Side-chain changes in a minibinder against haloacid dehalogenase

The target was haloacid dehalogenase from Alphaproteobacteria.

Target sequence: MNHLFNSDVDGSLYDTRVSGWSALPPLRENYCWTHGDIKTTSDLKATLRAGAWAWPGGYPLYFITNDGGALSFKTVREELPLILSAIQDNDSGGWRVVACAVNWEDSDLLDDHTGEPIQSAYGH

Starting minibinder sequence: SKREWQKLKNLGRILVRRFEMAVFEARDKGLISEEEFDRFLNIIYELEEAAREGDEERYKETLEIIKKEYERLEKLLSQ

Co-folded model of the target and the binder:
């Protein structure tokens, strides 16, 4: 991914080595649509139902908490009542999930609750 | 620390998505020029490059630029 940019707006993949790349056709359209903000408990439940992978492509997803922490789908499912409560209450204590994103290359990303690695699409 | 760096990147990812959406909306509404649009997308690329290289100082500097530009775009879009 060293020279690639995936746009969250149109889902396309661009080759940034080409001068003026933002105005040129993408390498691939519909490459990956990342998931977005989680504002309500319904947003979280819908994200969990859609599964741990961004489509098209099958790229691994994880959750970001209000303090920037990371939680896996497994942790969010296992601690769901706590996390739903945190969203409902607009809690500031680090359990309020606020977004879902793709882990493209970060091989050092850990689940803040369990300490286990969060899978990356292209990292080792 | 590695944990603080990871948290900064996660929070930056959220801001970048919101900024990118604002940039496209402003361009689509004719509120910024094509030159400004290209500049903003290149700033997003620079942030992502800094993250890939582990360049925390460049990441923080670029993130501050994004924060300022996002605030300006939000005001422009609210007019």

Every structure and every effect on binding described here was predicted by computation, not measured.

The first variant combined Arg13→Ala, Ile14→Trp and Tyr45→Ser in the binder and was predicted to bind worse than the starting design, which remained the baseline. On helix 1, Ala13 lost arginine's hydrogen bonds to target Tyr62 and the Val102 backbone, while Trp14 traded packing against target Ile64 for contact with Val98 and a hydrogen bond to Asp37. On helix 2, Ser45 only grazed target Thr16, to which tyrosine had bonded. Salt bridges to target Asp37 also disappeared, and no single change could be blamed.

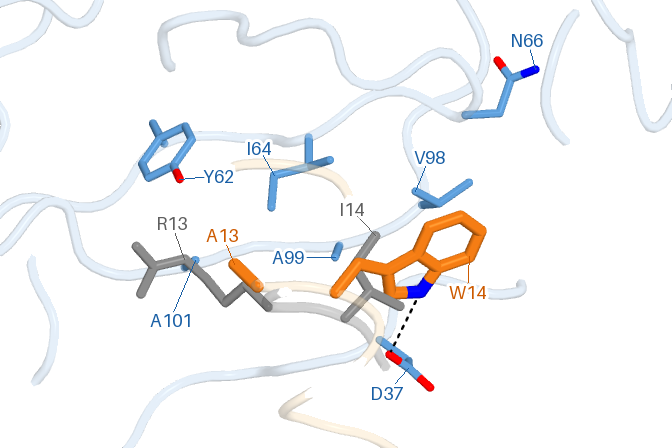
Ile14→Trp and Arg13→Ala near target Asp37, Tyr62, Ile64 and Ala99, with old side chains in gray, new ones in orange and target residues in blue. These views use one predicted model apiece and draw its polar contacts as dashes; a bond that most other predictions lack is treated as absent in the text.

Arg18→His, on helix 1, was predicted to be beneficial and entered the baseline. Arginine had formed a salt bridge with target Asp37, whereas histidine both hydrogen-bonded to that residue and rested against it. A compact polar ring may have suited this carboxylate better than a long, flexible cation.

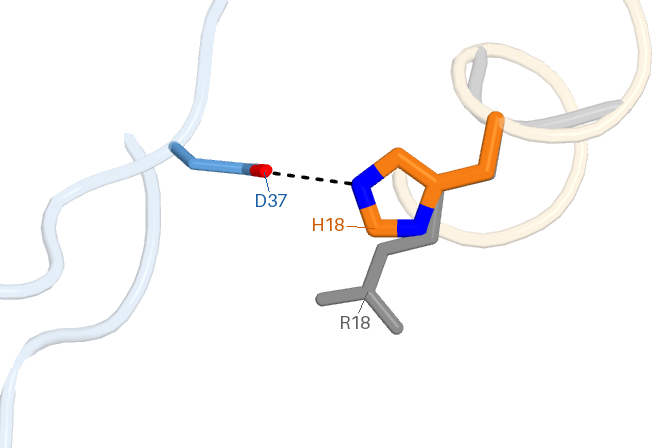
Arg18→His beside target Asp37, with the old binder laid onto the new pose.

With Lys7→Arg, Arg13→Lys and Met21→Lys together, computed binding went up, and all three were kept. Arg7 retained the salt bridge to target Asp67, bonded to its backbone and also paired with Asp112, as a guanidinium group's several donors allow. Lys13 hydrogen-bonded to target Tyr62 and the Val102 backbone, where the baseline's arginine had only brushed Tyr62. Lys21 scarcely reached target Val9. The contributions were not separated.

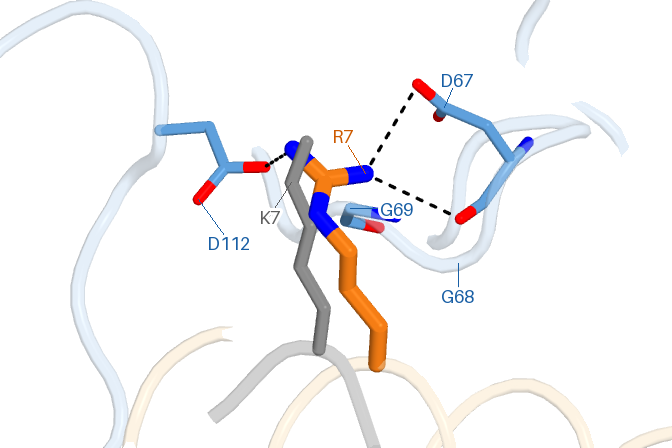
Lys7→Arg with target Asp67, Gly68, Gly69 and Asp112.

Arg52→Ile, on helix 2, scored far below the baseline. Isoleucine still lay against target Glu105 but no longer met Asn2, and binder Tyr45 lost its contacts with target His3 and Phe5. A short hydrocarbon side chain was probably a poor partner for the glutamate and may have loosened the hold on the target's N-terminus.

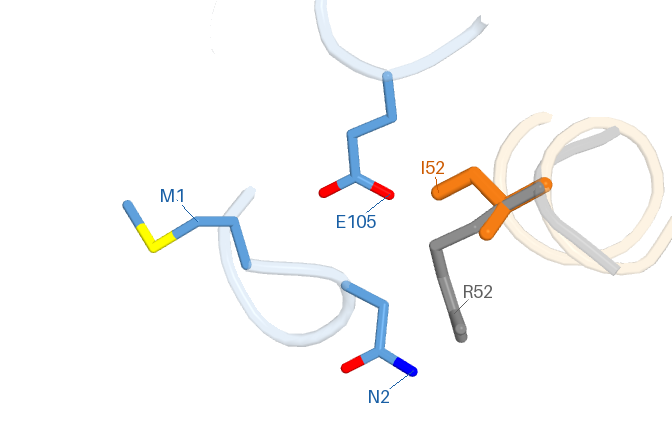
Arg52→Ile with target Met1, Asn2 and Glu105.

The variant carrying Ile14→Val, Arg17→His and Glu20→Leu was predicted to bind worse and was set aside. Val14, shorter by one carbon, kept target Ile64 but lost Ala99. His17 replaced a salt bridge to target Asp8 with a hydrogen bond and gave up a bond to the Cys100 backbone. Leu20 removed a negative charge from beside target Asp8, but also the hydrogen bonds to Ser7 and the Asp8 backbone. The losses apparently outweighed any relief of repulsion.

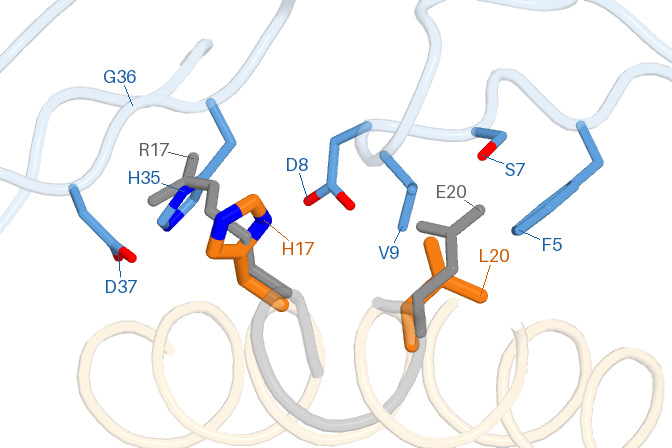
Arg17→His and Glu20→Leu with target Ser7, Asp8, Val9 and His35.

Asp38→Ser, on helix 2, was predicted to be neutral and was not retained. Both side chains hydrogen-bonded to target Ser22, suggesting that this contact did not need a charge.

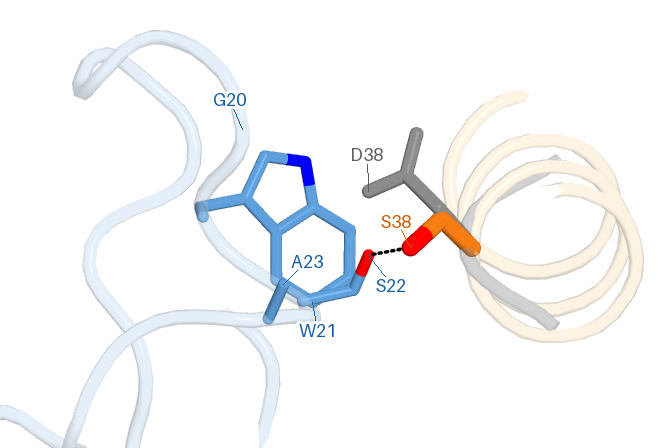
Asp38→Ser with target Gly20, Trp21, Ser22 and Ala23.

Arg17→His and Glu20→Leu, this time with Asp28→Arg, scored above the baseline and replaced it. Asp28, on helix 1, had made no lasting contact, whereas arginine hydrogen-bonded to target Tyr14. His17 bonded to the backbone of target Asp8 and nestled against Asp8, Val9 and His35, while Leu20 touched Val9. Binder Phe24 lost contact with target Val9 and gained Phe5. Unlike the earlier variant with His17 and Leu20, this one both kept Ile14 and introduced Arg28, so either difference could have contributed to the reversal.

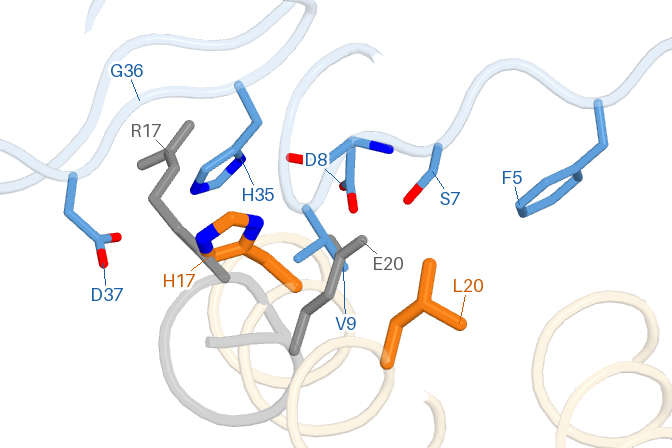
Arg17→His and Glu20→Leu with target Phe5, Asp8, Val9 and His35.

Gln6→Tyr left computed binding about level, and the baseline stood. Tyrosine kept the contact with target Leu109 but lost a hydrogen bond to the Asp108 backbone. A new salt bridge from binder Lys2 to that aspartate may have compensated.

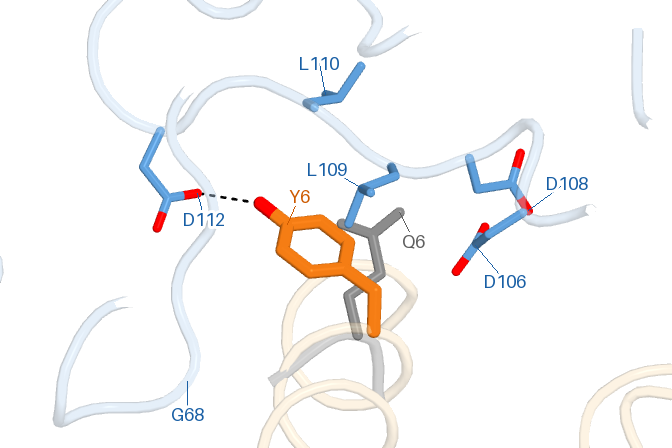
Gln6→Tyr with target Asp106, Asp108 and Leu109.

Arg28→Lys was predicted to be strongly deleterious. Lysine preserved the charge but lost the hydrogen bond to target Tyr14 and found no stable partner. Binder Phe24 also parted from that tyrosine, and binder His17 from target Val9. Arginine's reach and bonding geometry therefore seemed to supply something that positive charge alone could not.

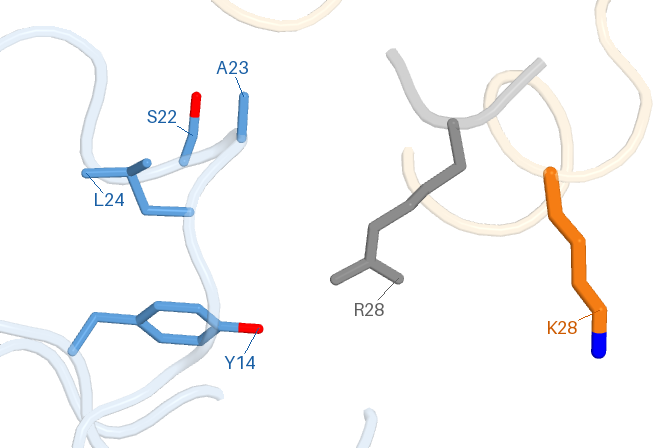
Arg28→Lys with target Tyr14, Ser22, Ala23 and Leu24.

Under Arg3→Gln, Lys13→Leu and Phe24→Tyr, computed binding went down sharply. Binder position 3 only skimmed target Asp112 with either side chain. Leu13 could not reproduce lysine's hydrogen bonds to target Tyr62 and Val102. Phe24 had lain among target Phe5, Ser7, Tyr14 and Trp21, but Tyr24 met Val9 instead, and helix 2 lost nearby contacts. The changes at 13 and 24 were the likelier causes, although neither was isolated.

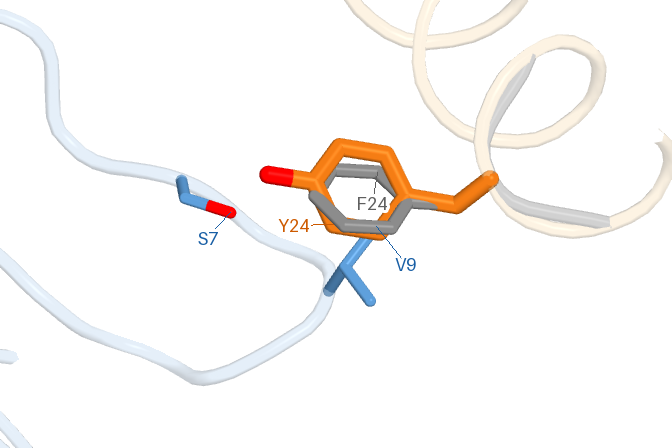
Phe24→Tyr with target Ser7 and Val9, the old binder laid onto the new pose.

A variant with Lys2→Tyr, Asn10→Thr and Lys21→Phe was predicted to bind much worse. Tyr2 added hydrogen bonds to the target backbone at Asp108 and Leu110, and Phe21 touched target Val9 as lysine had. Thr10 preserved asparagine's contacts with target Ile64 and Gly68 but not Tyr62, which also lost its bond to binder Lys13. This pointed to the bonding around Tyr62 as a possible cause, one that new bonds near the binder's N-terminus did not offset.

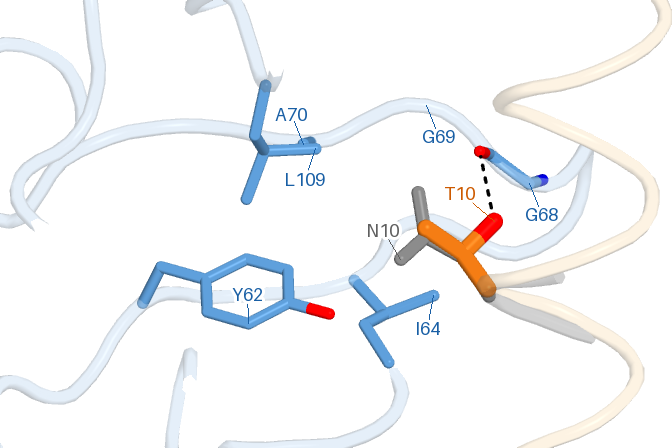
Asn10→Thr with target Tyr62, Ile64 and Gly68.

Asn10→Asp, Ile14→Gln and Arg28→Gln together scored far below the baseline. The variant could not be placed reliably on the target, so its contacts were unknown. In the baseline, Asn10 had bonded to target Tyr62 and Gly68, Ile14 had covered Ile64 and Ala99, and Arg28 had reached Tyr14. Removing an amide donor, making a hydrophobic contact polar and shortening the arginine could each have mattered.

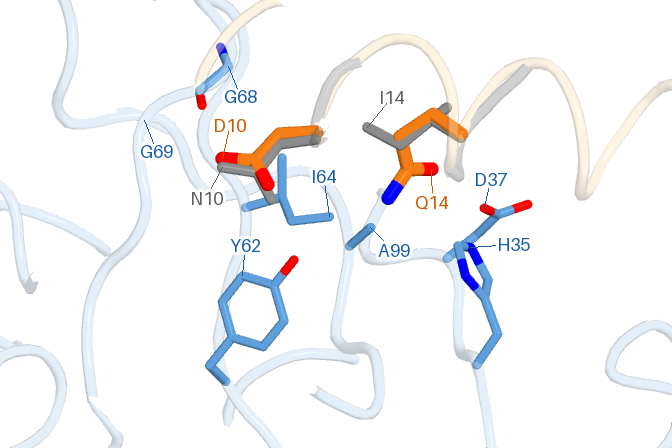
Asn10→Asp and Ile14→Gln near target Tyr62, Ile64, Gly68 and Ala99, with the variant laid onto the baseline's pose.

With Arg28→Asn alone, computed binding went down steeply. The shorter amide lost the bond to target Tyr14 and made no persistent contact, while binder His17 again left target Val9 and shifted its hydrogen bond from the Asp8 backbone to the side chain. As with lysine, the pattern suggested that Arg28 helped to seat a longer stretch of helix 1.

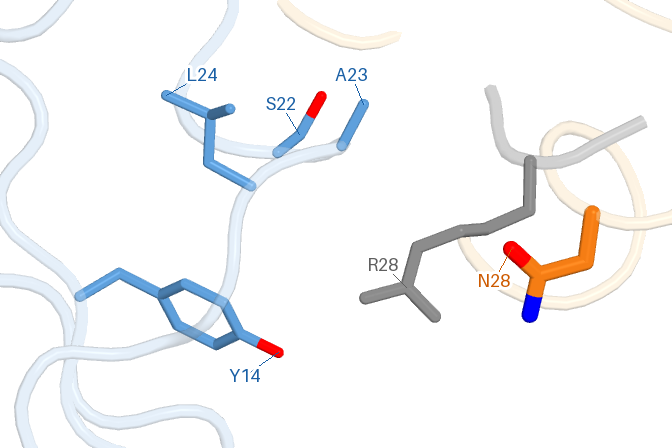
Arg28→Asn with target Tyr14, Ser22, Ala23 and Leu24.

The combination of Lys2→Val, Arg7→Tyr and Phe24→Tyr was predicted to be highly deleterious. Val2 lost touch with target Asp108, and Tyr7 exchanged a salt bridge with target Asp112 for a hydrogen bond. Tyr24 again left the target's aromatic cluster, this time bonding to its Ser7 and lying against its Val9 and Asp10. The added hydroxyl may have fitted poorly among the rings, but Tyr24 never appeared without other changes.

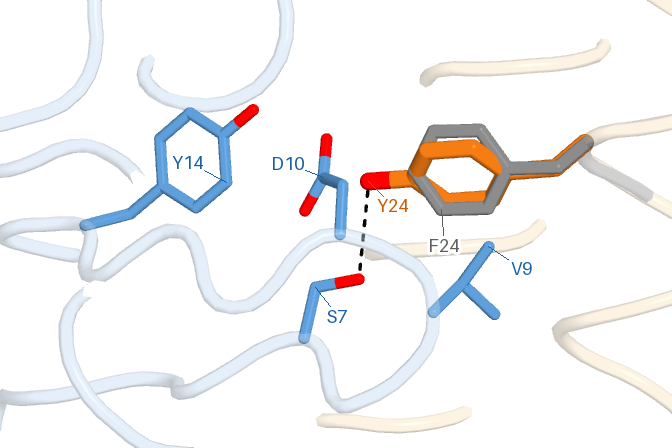
Phe24→Tyr with target Ser7, Val9, Asp10 and Tyr14, the old binder laid onto the new pose.

Lys13→Val, Phe37→Tyr and Leu41→Arg gave a variant predicted to bind far worse. Val13 still touched target Ile64, but lysine's hydrogen bonds were gone, as was the bond from binder Asn10 to target Tyr62. On helix 2, Phe37 had rested on target Trp21 and Ser22, and Leu41 on Phe5 and Trp21; neither replacement held a contact. Polarity had been removed at a hydrogen-bonding site and added at a largely hydrophobic one, and both may have been costly.

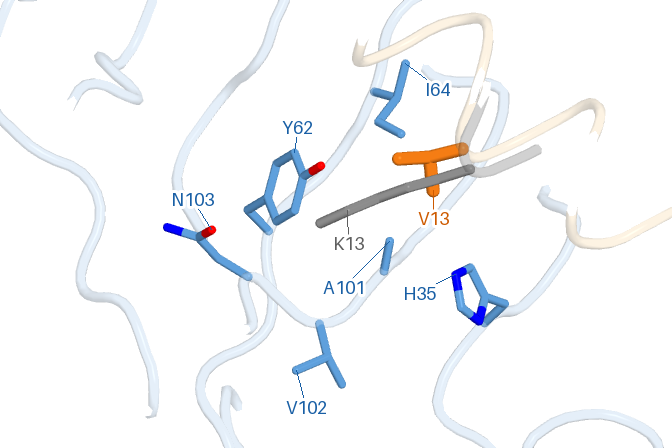
Lys13→Val with target Tyr62, Ile64 and Val102.

Leu11→Ile scored about the same as the baseline and was not carried forward. Isoleucine stayed against target Gly68 while losing Asp67, which suggested that the latter contact contributed little.

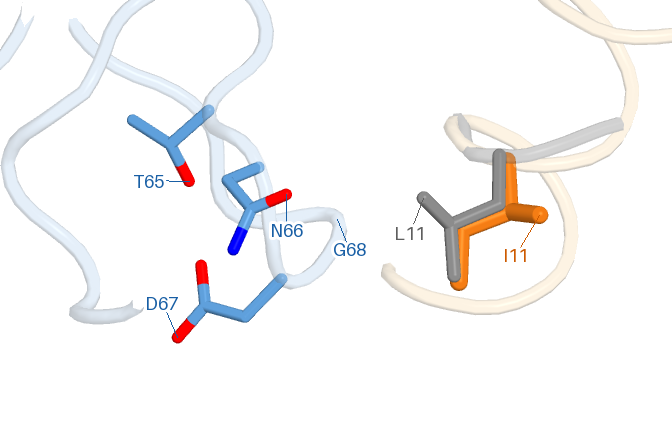
Leu11→Ile with target Asn66, Asp67 and Gly68.

With Asn10→Glu, Leu11→Gln and Ile14→Thr, computed binding went down by a large margin. No dependable bound structure emerged, so new contacts could not explain the result. The original residues had covered target Tyr62, Ile64, Asp67, Gly68 and Ala99, and an added negative charge with less hydrophobic surface plausibly suited that patch poorly.

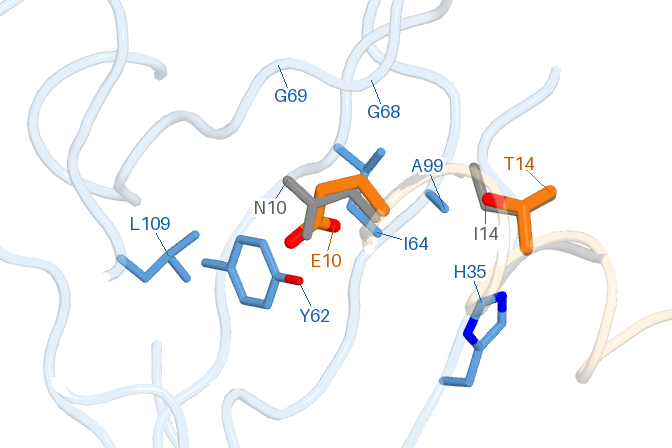
Asn10→Glu and Ile14→Thr near target Tyr62, Ile64, Gly68 and Ala99, with the variant laid onto the baseline's pose.

The best design overall carried Lys7→Arg, Arg13→Lys, Arg17→His, Arg18→His, Glu20→Leu, Met21→Lys and Asp28→Arg. It was predicted to bind far better than the starting design, and its interface was modelled with confidence.

Final sequence: SKREWQRLKNLGKILVHHFLKAVFEARRKGLISEEEFDRFLNIIYELEEAAREGDEERYKETLEIIKKEYERLEKLLSQ

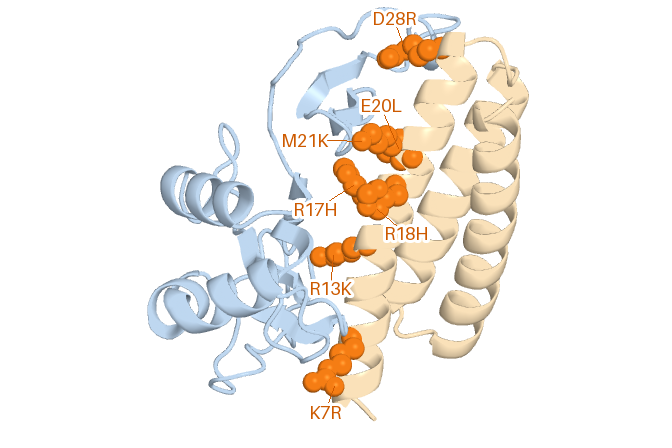
The final complex, with the target in pale blue, the binder in pale orange and the side chains that differ from the start as orange spheres.

The predictions favored a binder whose first helix matched alternating polar and hydrophobic patches on the target. Single changes gave the clearest evidence, supporting histidine at 18 against target Asp37 and arginine at 28 reaching target Tyr14. They also supported arginine at 52, on helix 2, which formed a salt bridge with target Glu105 in the final design.

Grouped changes pointed, less directly, to Asn10 and Lys13 as hydrogen-bonding partners for target Tyr62, Ile14 as hydrophobic cover for target Ile64 and Ala99, and Arg7 as a counter-charge to target Asp112. Binder Phe24, Phe37 and Leu41 offered a nonpolar face to the target's cluster of Phe5, Tyr14 and Trp21. Binder His17 and Leu20, beside target Val9, were favored only in the variant that also had Ile14 and Arg28, while positions 6, 11 and 38 each tolerated the one substitution tested alone.

The predictions disfavored shorter replacements for the arginines at 28 and 52, even lysine in the case of 28. They also disfavored combinations that replaced Asn10, made position 13 nonpolar, altered the size or polarity of Ile14, or put hydroxyl or charged groups at the positions facing the target's aromatic cluster.